User: My target is a bacteriophage protein from Enterobacterales, or possibly one domain of it. What site does this minibinder cover?

Target: MEFTIKDIEYRAQKLDVFAQLKVSRKLLPLLAGILKDLRSGTVTIETALPGIAQSLSDISEEDLNAIIHPCLAMVSRKHGKTYNPIFTGGALMFDDIDLMAMLQIVGRVVGDSMGNFLRELQGSEPVALPAD

Starting binder: SDEERAREMRLRAALLFLLWALFIILDPIFALYMAAAGRPPTPEDEEEHRKTKRRLKKMIKKARERYEELEAQ

Here is the predicted structure of the unmutated complex.
């Protein structure tokens, strides 16, 4: 999929199946909780922060990197006619990617991966799910 | 206090990440819910979905503004 952040074009491939499962297991329950509160009208930024802090303390830095690094590895950005990887050898290749940009990139990869997973559950043809 | 500010910045960035990811999957979630129900969406279903998207979009805007305020300090 393709997306733009600060006028720079990015392209990302899908996470592999095991990475999608890992991300979904950790994130979907959190997102479902936020969605429930959002529909009831009880969630605000200030009311959401304590729950998020608790959830993050339950996730180790190693677990977070195990989500973030595979997502960044799927991403390239446009430079002229080519796309260059943004993350190689455990490091970002461009110093203008700050924390906010990195989180938007990861959020897009994660969201698209979970979205694809959810669409496959709702009635995609069954033969399309497993790829050996 | 520098540590407190850094911790608050990380928490608000995490919130923004979660809200952004949720916004991306709202349409697939709605479609899955309707498929599980075995019926087409009613106007009420569609209105609830739009309301949820509007609330989330507003929350993302406020979260981004707050993060940018803290970053500028």
């Amino acid at each position: 999929m393709e997306f733009t952040i600060k006028d720079i074009e990015y392209r990302a491939q899908k996470l592999d199946v095991f990475a999608q499962l890992k991300v979904s297991r950790k994130l979907l329950p959190l997102l479902a909780g936020i969605l429930k509160d959002l529909r009831s009208g009880t969630v605000t930024i200030e009311t959401a922060l304590p729950g998020i802090a608790q959830s993050l303390s339950d996730i180790s830095e190693e677990d977070l990197n195990a989500i973030i690094h595979p997502c960044l590895a799927m991403v390239s950005r446009k430079h002229g006619k080519t796309y260059n990887p943004i993350f190689t050898g455990g490091a970002l290749m461009f110093d203008d990617i700050d924390l906010m940009a990195m989180l938007q990139i990861v959020g897009r990869v994660v969201g698209d991966s979970m979205g694809n997973f959810l669409r496959e559950l709702q009635g995609s043809e069954p033969v399309a799910l497993p790829a050996d | 206090s520098d540590e407190e500010r850094a911790r608050e910045m990380r928490l608000r960035a995490a919130l923004l990440f979660l809200l952004w990811a949720l916004f991306i999957i709202l349409d697939p979630i709605f479609a899955l819910y309707m498929a599980a129900a075995g019926r087409p969406p009613t106007p009420e279903d569609e209105e609830e979905h739009r309301k949820t998207k509007r609330r989330l979009k507003k929350m993302i805007k406020k979260a981004r503004e707050r993060y940018e305020e803290l970053e500028a300090q």

Expert: The site is largely helical and hydrophobic, with charged residues such as the target's Arg39 and Glu46 alongside. The binder's first helix supplies most of the contacts, while its second lies against target residues including Leu38 and Ile45. All structures and outcomes here come from computation, with nothing measured in an experiment.

User: With the start as our baseline, does asparagine in place of binder Leu56 improve binding?

Expert: Leu56, in the second helix, rests against target Leu38. No, predicted binding declines sharply, and the variant has no reliable placement on the target. A polar amide probably cannot replace the hydrophobic contact between the leucines. Leu56 stays.

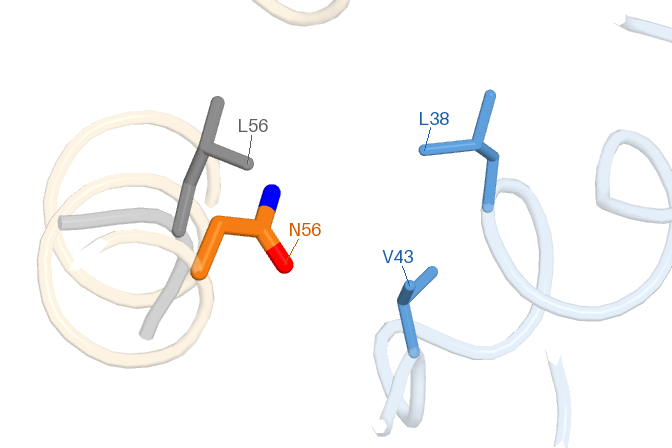
Asparagine in place of Leu56 near target Leu38 and Val43, with the old side chain gray, the new one orange and target residues blue. Each close-up shows one of several predicted models, with close polar atoms joined by dashes; the description keeps to bonds found in a majority of the models.

User: Does glutamine in place of binder Phe17 reduce affinity?

Expert: This first-helix ring contacts target Leu27, Val106 and Gly107. Yes, the mutation greatly reduces predicted affinity, leaving the binding arrangement uncertain. That nonpolar patch likely needs hydrophobic bulk that glutamine lacks, so Phe17 remains.

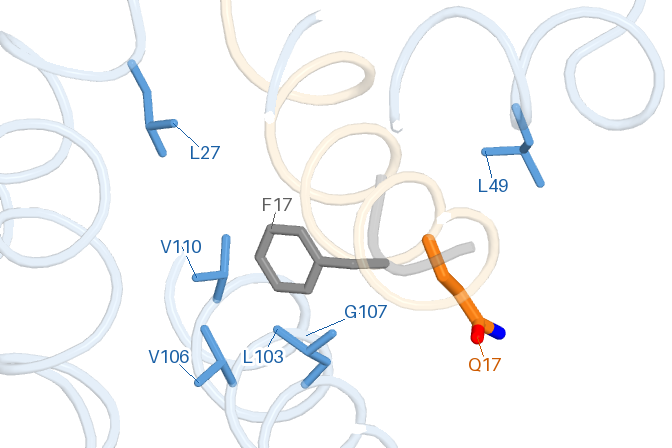
Glutamine in place of Phe17, near target Leu27, Leu103, Val106 and Gly107.

User: How does aspartate in place of binder Phe23 compare with the baseline?

Expert: Phe23, in the first helix, has no consistent target contact. The variant outperforms the baseline in predicted affinity and replaces it. Aspartate makes no consistent contact either, so the contacts do not explain the gain.

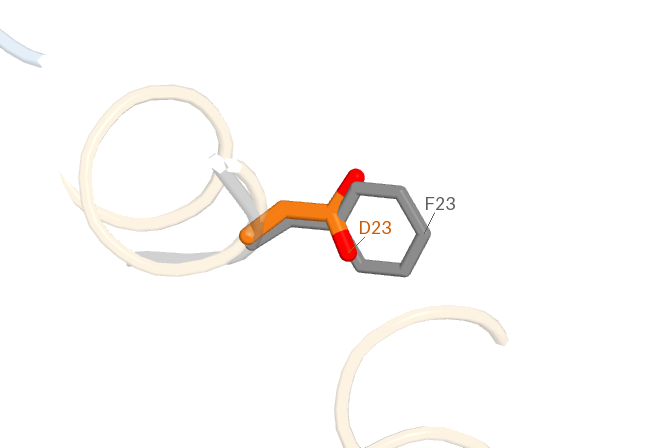
Aspartate in place of Phe23, with no target residue close enough to show.

User: Does binding improve with asparagine in place of binder Ile24 and tyrosine in place of Pro28?

Expert: In the first helix, Ile24 meets target Arg108 and Gly111, and Pro28 meets target Gly115, Leu118 and Arg119. No, predicted binding declines, and the baseline holds. Asn24 retains only target Gly111, and Tyr28 only target Gly115. Lost packing is a plausible cause, though either mutation could be responsible.

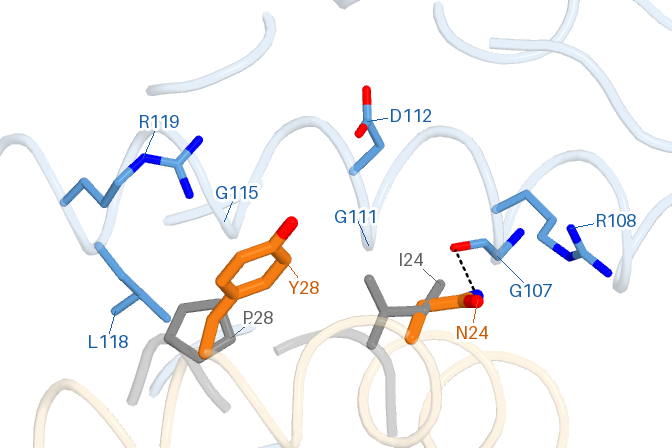
Asparagine in place of Ile24 and tyrosine in place of Pro28, near target Arg108, Gly111, Gly115 and Leu118.

User: Does methionine in place of binder Glu8 lower affinity?

Expert: Glu8, early in the first helix, has no stable partner on the target. No, the mutation raises predicted affinity and joins the baseline. Met8 grazes target Leu49, and binder Arg66 gains a salt bridge to target Glu46. A nonpolar side chain may suit the nearby leucine, but with such light contact the benefit could be indirect.

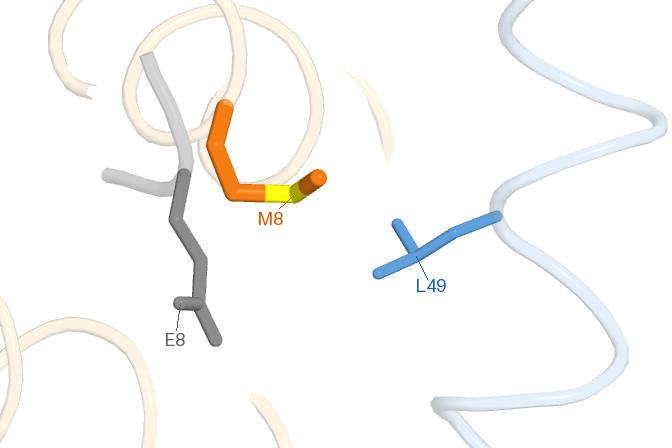
Methionine in place of Glu8, near target Leu49.

User: How does phenylalanine in place of binder Pro28 compare?

Expert: Pro28 now lies against target Gly115 and Leu118. The variant falls far short of the baseline in predicted affinity and is dropped. Phe28 contacts target Met114 and Leu118, while binder Glu48 gains a salt bridge to target Arg39. Together with the tyrosine variant, this suggests that a large ring fits poorly here, or that proline's effect on helix shape matters.

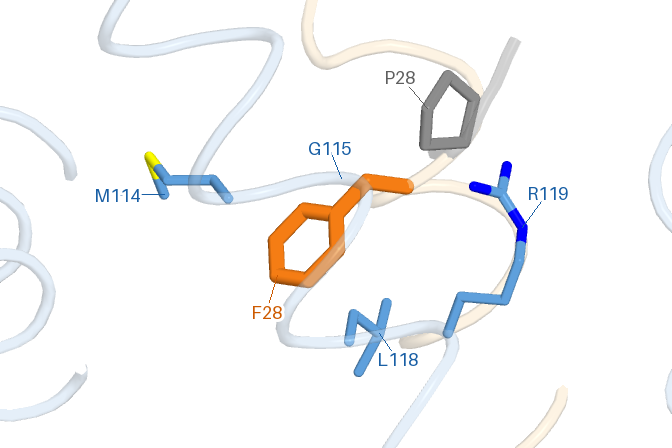
Phenylalanine in place of Pro28, near target Met114, Gly115, Leu118 and Arg119.

User: Does threonine in place of binder Ile25 improve binding?

Expert: Ile25, in the first helix, touches target Gly111, Met114 and Leu118. No, predicted binding is on a par, so the baseline stands. Thr25 keeps target Gly111 and Met114, and binder Ala21 settles against target Leu31. Threonine branches like isoleucine and may preserve enough of its shape.

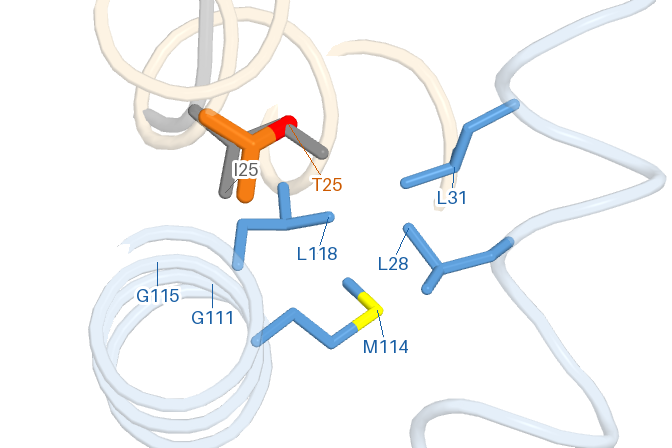
Threonine in place of Ile25, near target Gly111, Met114 and Leu118.

User: Does phenylalanine in place of binder Trp20 reduce affinity?

Expert: This first-helix tryptophan covers target Met100, Leu103 and Gln104. No, predicted affinity is essentially unchanged, and Trp20 stays. Phenylalanine reaches the same residues, so a smaller ring seems sufficient. Elsewhere, binder Glu48 pairs with target Arg39, and binder Tyr67 reaches target Leu99.

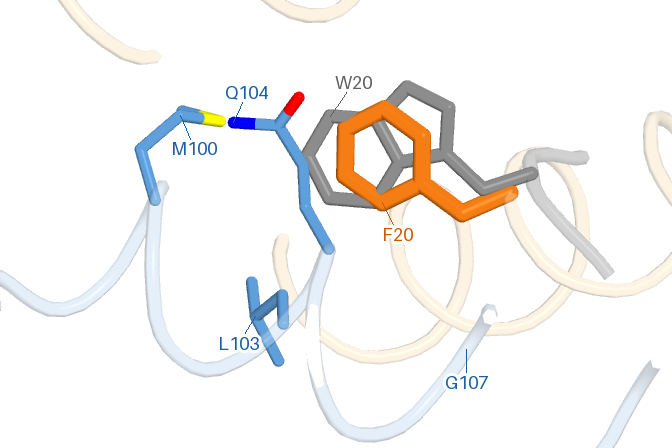
Phenylalanine in place of Trp20, near target Met100, Leu103 and Gln104.

User: How does a variant with arginine in place of binder Leu56 and phenylalanine in place of Tyr67 compare?

Expert: These second-helix residues contact target Leu38 and Met100, respectively. The variant falls far below the baseline in predicted affinity, has no dependable bound arrangement, and is discarded. Given the asparagine result, I suspect the charge at position 56, but the mutations are not separated here.

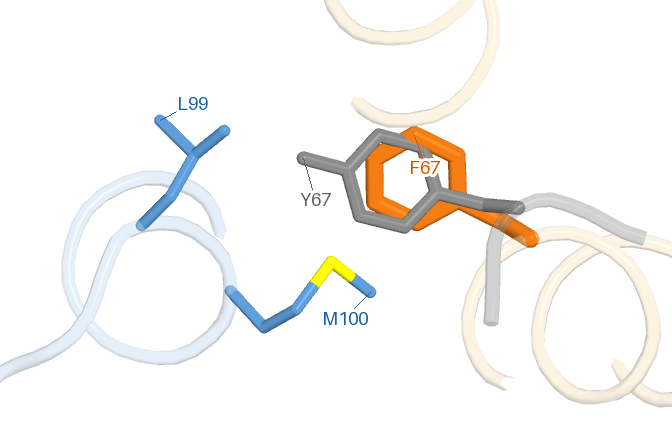
Phenylalanine in place of Tyr67 near target Leu99 and Met100, with the variant overlaid on the earlier design's pose.

User: Does valine in place of binder Ala21 improve binding?

Expert: Ala21, midway along the first helix, only brushes target Leu31, Gly107, Gly111 and Met114. Yes, predicted binding improves, making this the baseline. Val21 fits against target Leu31, Gly107 and Val110, and its extra methyl groups probably fill hydrophobic space that alanine leaves empty.

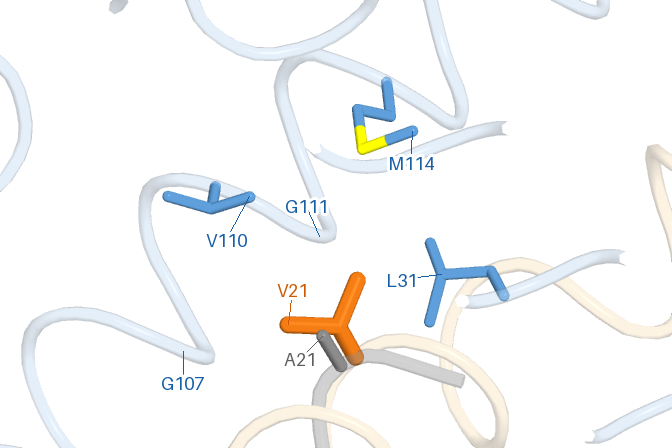
Valine in place of Ala21, near target Leu31, Gly107 and Val110.

User: Do tyrosine in place of binder Leu22 and alanine in place of Ile29 reduce affinity?

Expert: Both first-helix residues touch target Leu35, and Leu22 also meets target Leu31 and Ile34. Yes, predicted affinity drops steeply, with no trustworthy placement of the binder, so neither mutation is kept. Tyrosine may crowd the target helix, alanine may leave a gap, or both.

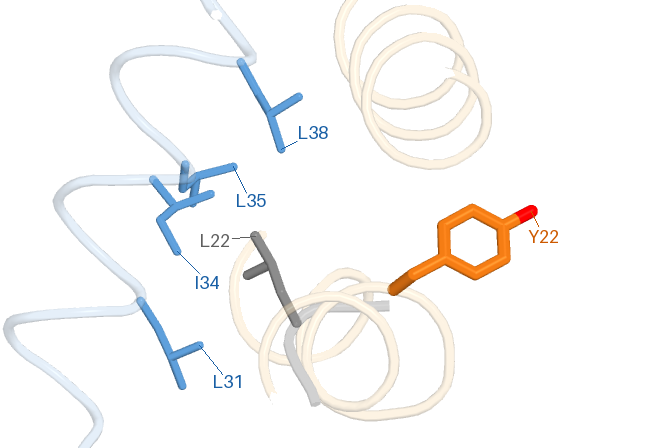
Tyrosine in place of Leu22 near target Leu31, Ile34 and Leu35, with the variant superimposed on the earlier design's pose.

User: How does phenylalanine in place of binder Val21, with glutamine in place of Lys62, compare?

Expert: Val21 contacts target Leu31, Gly107 and Val110, while Lys62, in the second helix, skims target Ile45. The variant falls far short in predicted affinity, and the baseline holds. Phe21 meets target Leu27, Leu31, Val110, Gly111 and Met114, but binder Ile29 loses target Leu35. Gln62 still skims target Ile45. The ring may wedge the helices apart, although its effect is not isolated.

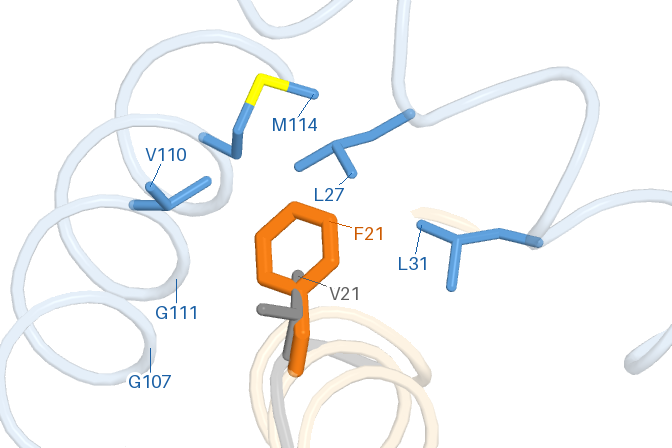
Phenylalanine in place of Val21, near target Leu27, Leu31, Val110 and Met114.

User: Does binding improve with tyrosine in place of binder Leu16 and asparagine in place of Arg66?

Expert: Leu16, in the first helix, touches target Met100. Arg66, in the second, lies against target Ile45 and pairs with target Glu46. No, predicted binding is level with the baseline, which stays. Tyr16 keeps its contact and adds a hydrogen bond to target Gln104, whose backbone also bonds to binder Trp20. Asn66 loses the salt bridge, and packing around target Ile45 thins. Gains and losses may cancel.

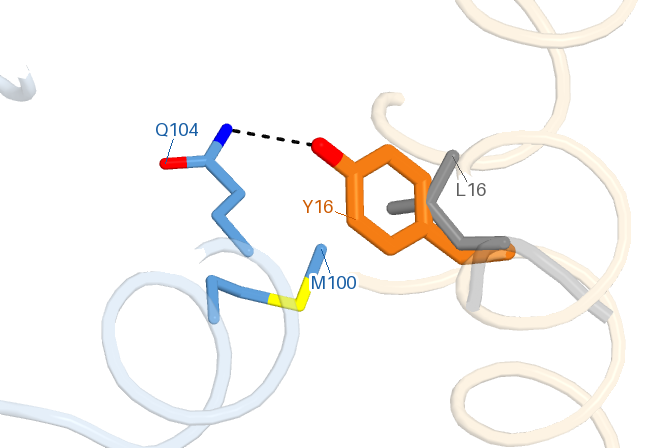
Tyrosine in place of Leu16, near target Met100 and Gln104.

User: Does leucine in place of binder Ala35 lower affinity?

Expert: Ala35, late in the first helix, has no persistent target contact in this baseline. No, predicted affinity stays about the same, and alanine remains. Leu35 reaches target Gln122, and binder Glu48 pairs with target Arg39. These peripheral contacts may be too exposed to add much.

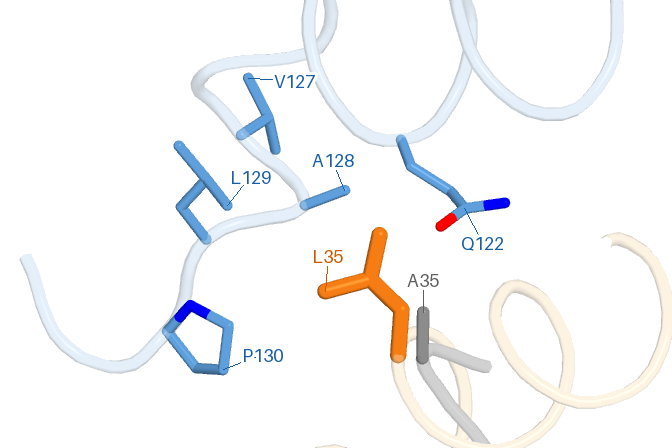
Leucine in place of Ala35, near target Gln122, Val127 and Leu129.

User: How does tryptophan in place of binder Tyr67 compare?

Expert: Tyr67 rests on target Met100. The variant closely matches the baseline in predicted affinity and is not adopted. Trp67 spans target Leu99 and Met100, but binder Arg66 loses its salt bridge to target Glu46, perhaps offsetting the wider coverage.

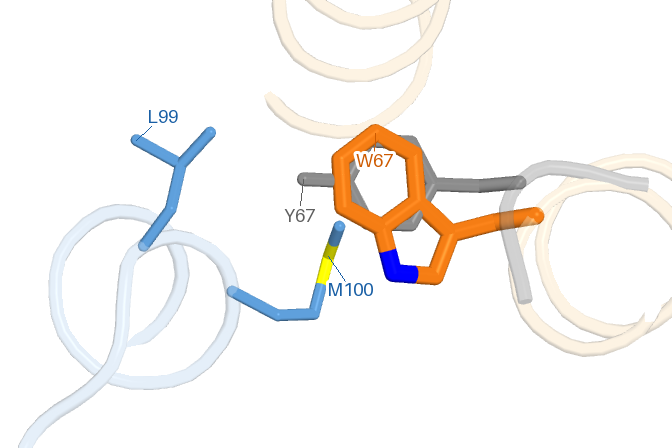
Tryptophan in place of Tyr67, near target Leu99 and Met100.

User: Does phenylalanine in place of binder Leu22 improve binding?

Expert: Leu22 sits among target Leu31, Ile34 and Leu35. No, predicted binding declines greatly, so leucine stays. Phe22 has the same neighbors, and binder Thr52 gains target Leu38, so the contacts alone do not explain the decline. A rigid ring probably fits this surface poorly, which would also account for the tyrosine variant.

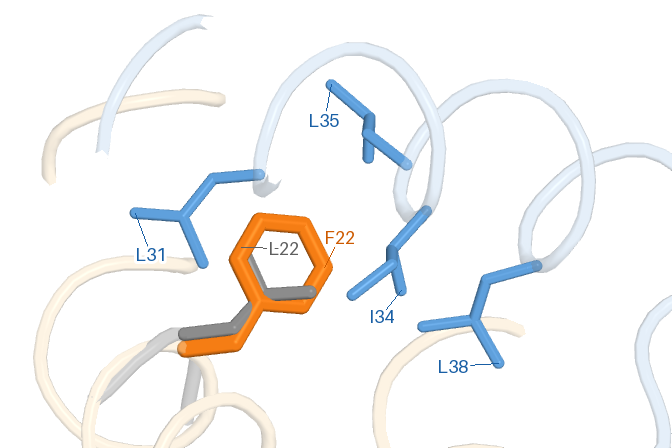
Phenylalanine in place of Leu22, near target Leu31, Ile34, Leu35 and Leu38.

User: Do valine in place of binder Arg12 and glutamate in place of Tyr33 reduce affinity?

Expert: In the first helix, Arg12 forms a salt bridge with target Glu46 and touches target Leu49, while Tyr33 has no regular target partner. No, the pair raises predicted affinity and enters the baseline. Val12 keeps target Leu49, Glu33 forms a salt bridge with target Arg39, and binder Leu15 gains target Ala48. The new charge pairing or closer packing may help, but neither mutation can be credited alone.

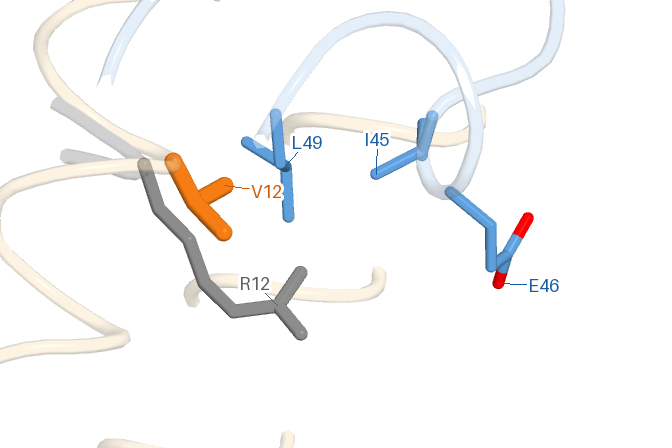
Valine in place of Arg12, near target Ile45, Glu46 and Leu49.

User: How does tyrosine in place of binder Leu18, with serine in place of Ala31, compare?

Expert: Both are in the first helix, where Leu18 contacts target Leu30, Leu31 and Ile34, and Ala31 grazes target Gln122. Predicted affinity roughly matches the baseline, which is retained. Tyr18 adds target Leu27 and Ile52 and a hydrogen bond to target Ser55, while Ser31 remains marginal. Other contacts shift: binder Leu16 and Trp20 gain target Met100, but binder Val12 loses target Leu49 and binder Ile25 loses target Leu118. The interface may simply be trading contacts.

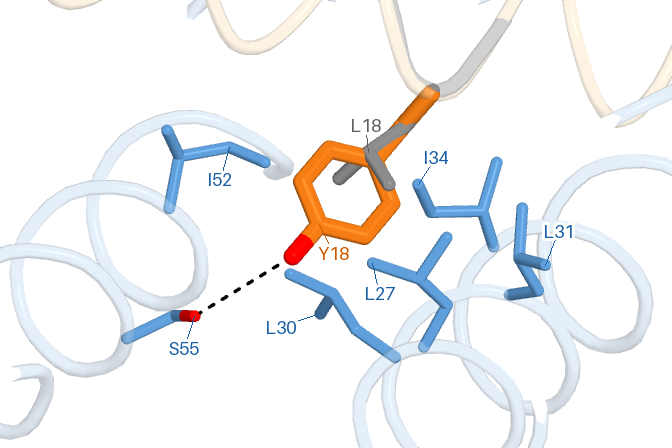
Tyrosine in place of Leu18, near target Leu30, Leu31, Ile34 and Ser55.

User: Which design ranks highest overall?

Expert: The current baseline, which carries Met8, Val12, Val21, Asp23 and Glu33, is predicted to bind far better than the start.

Its sequence: SDEERARMMRLVAALLFLLWVLDIILDPIFALEMAAAGRPPTPEDEEEHRKTKRRLKKMIKKARERYEELEAQ

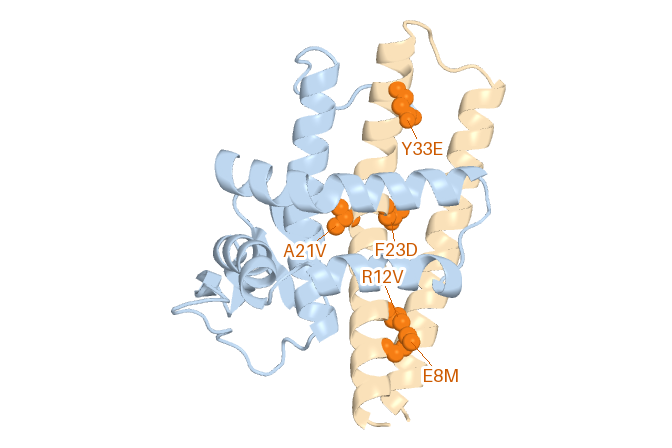
The whole complex, with the target pale blue, the binder pale orange and side chains that differ from the start as orange spheres.

User: What does this target want from a binder?

Expert: The predictions favor a closely fitted hydrophobic face. On the binder, that means phenylalanine at 17 against target Leu27 and Val106, valine at 21 against target Leu31 and Val110, leucine at 22 against target Ile34 and Leu35, and leucine at 56 against target Leu38. Proline is preferred at 28, beside target Leu118.

Around that core, they favor binder Met8, Asp23, and the combination of Val12 with Glu33, whose acid faces target Arg39. Binder positions 20 and 67 accept another aromatic ring, 25 accepts threonine, and 35 accepts leucine.

They argue against polar side chains at binder positions 17 and 56, and against aromatic rings at 22, 28 and probably 21. In this core, a side chain's fit appears to matter more than how much of the target it touches.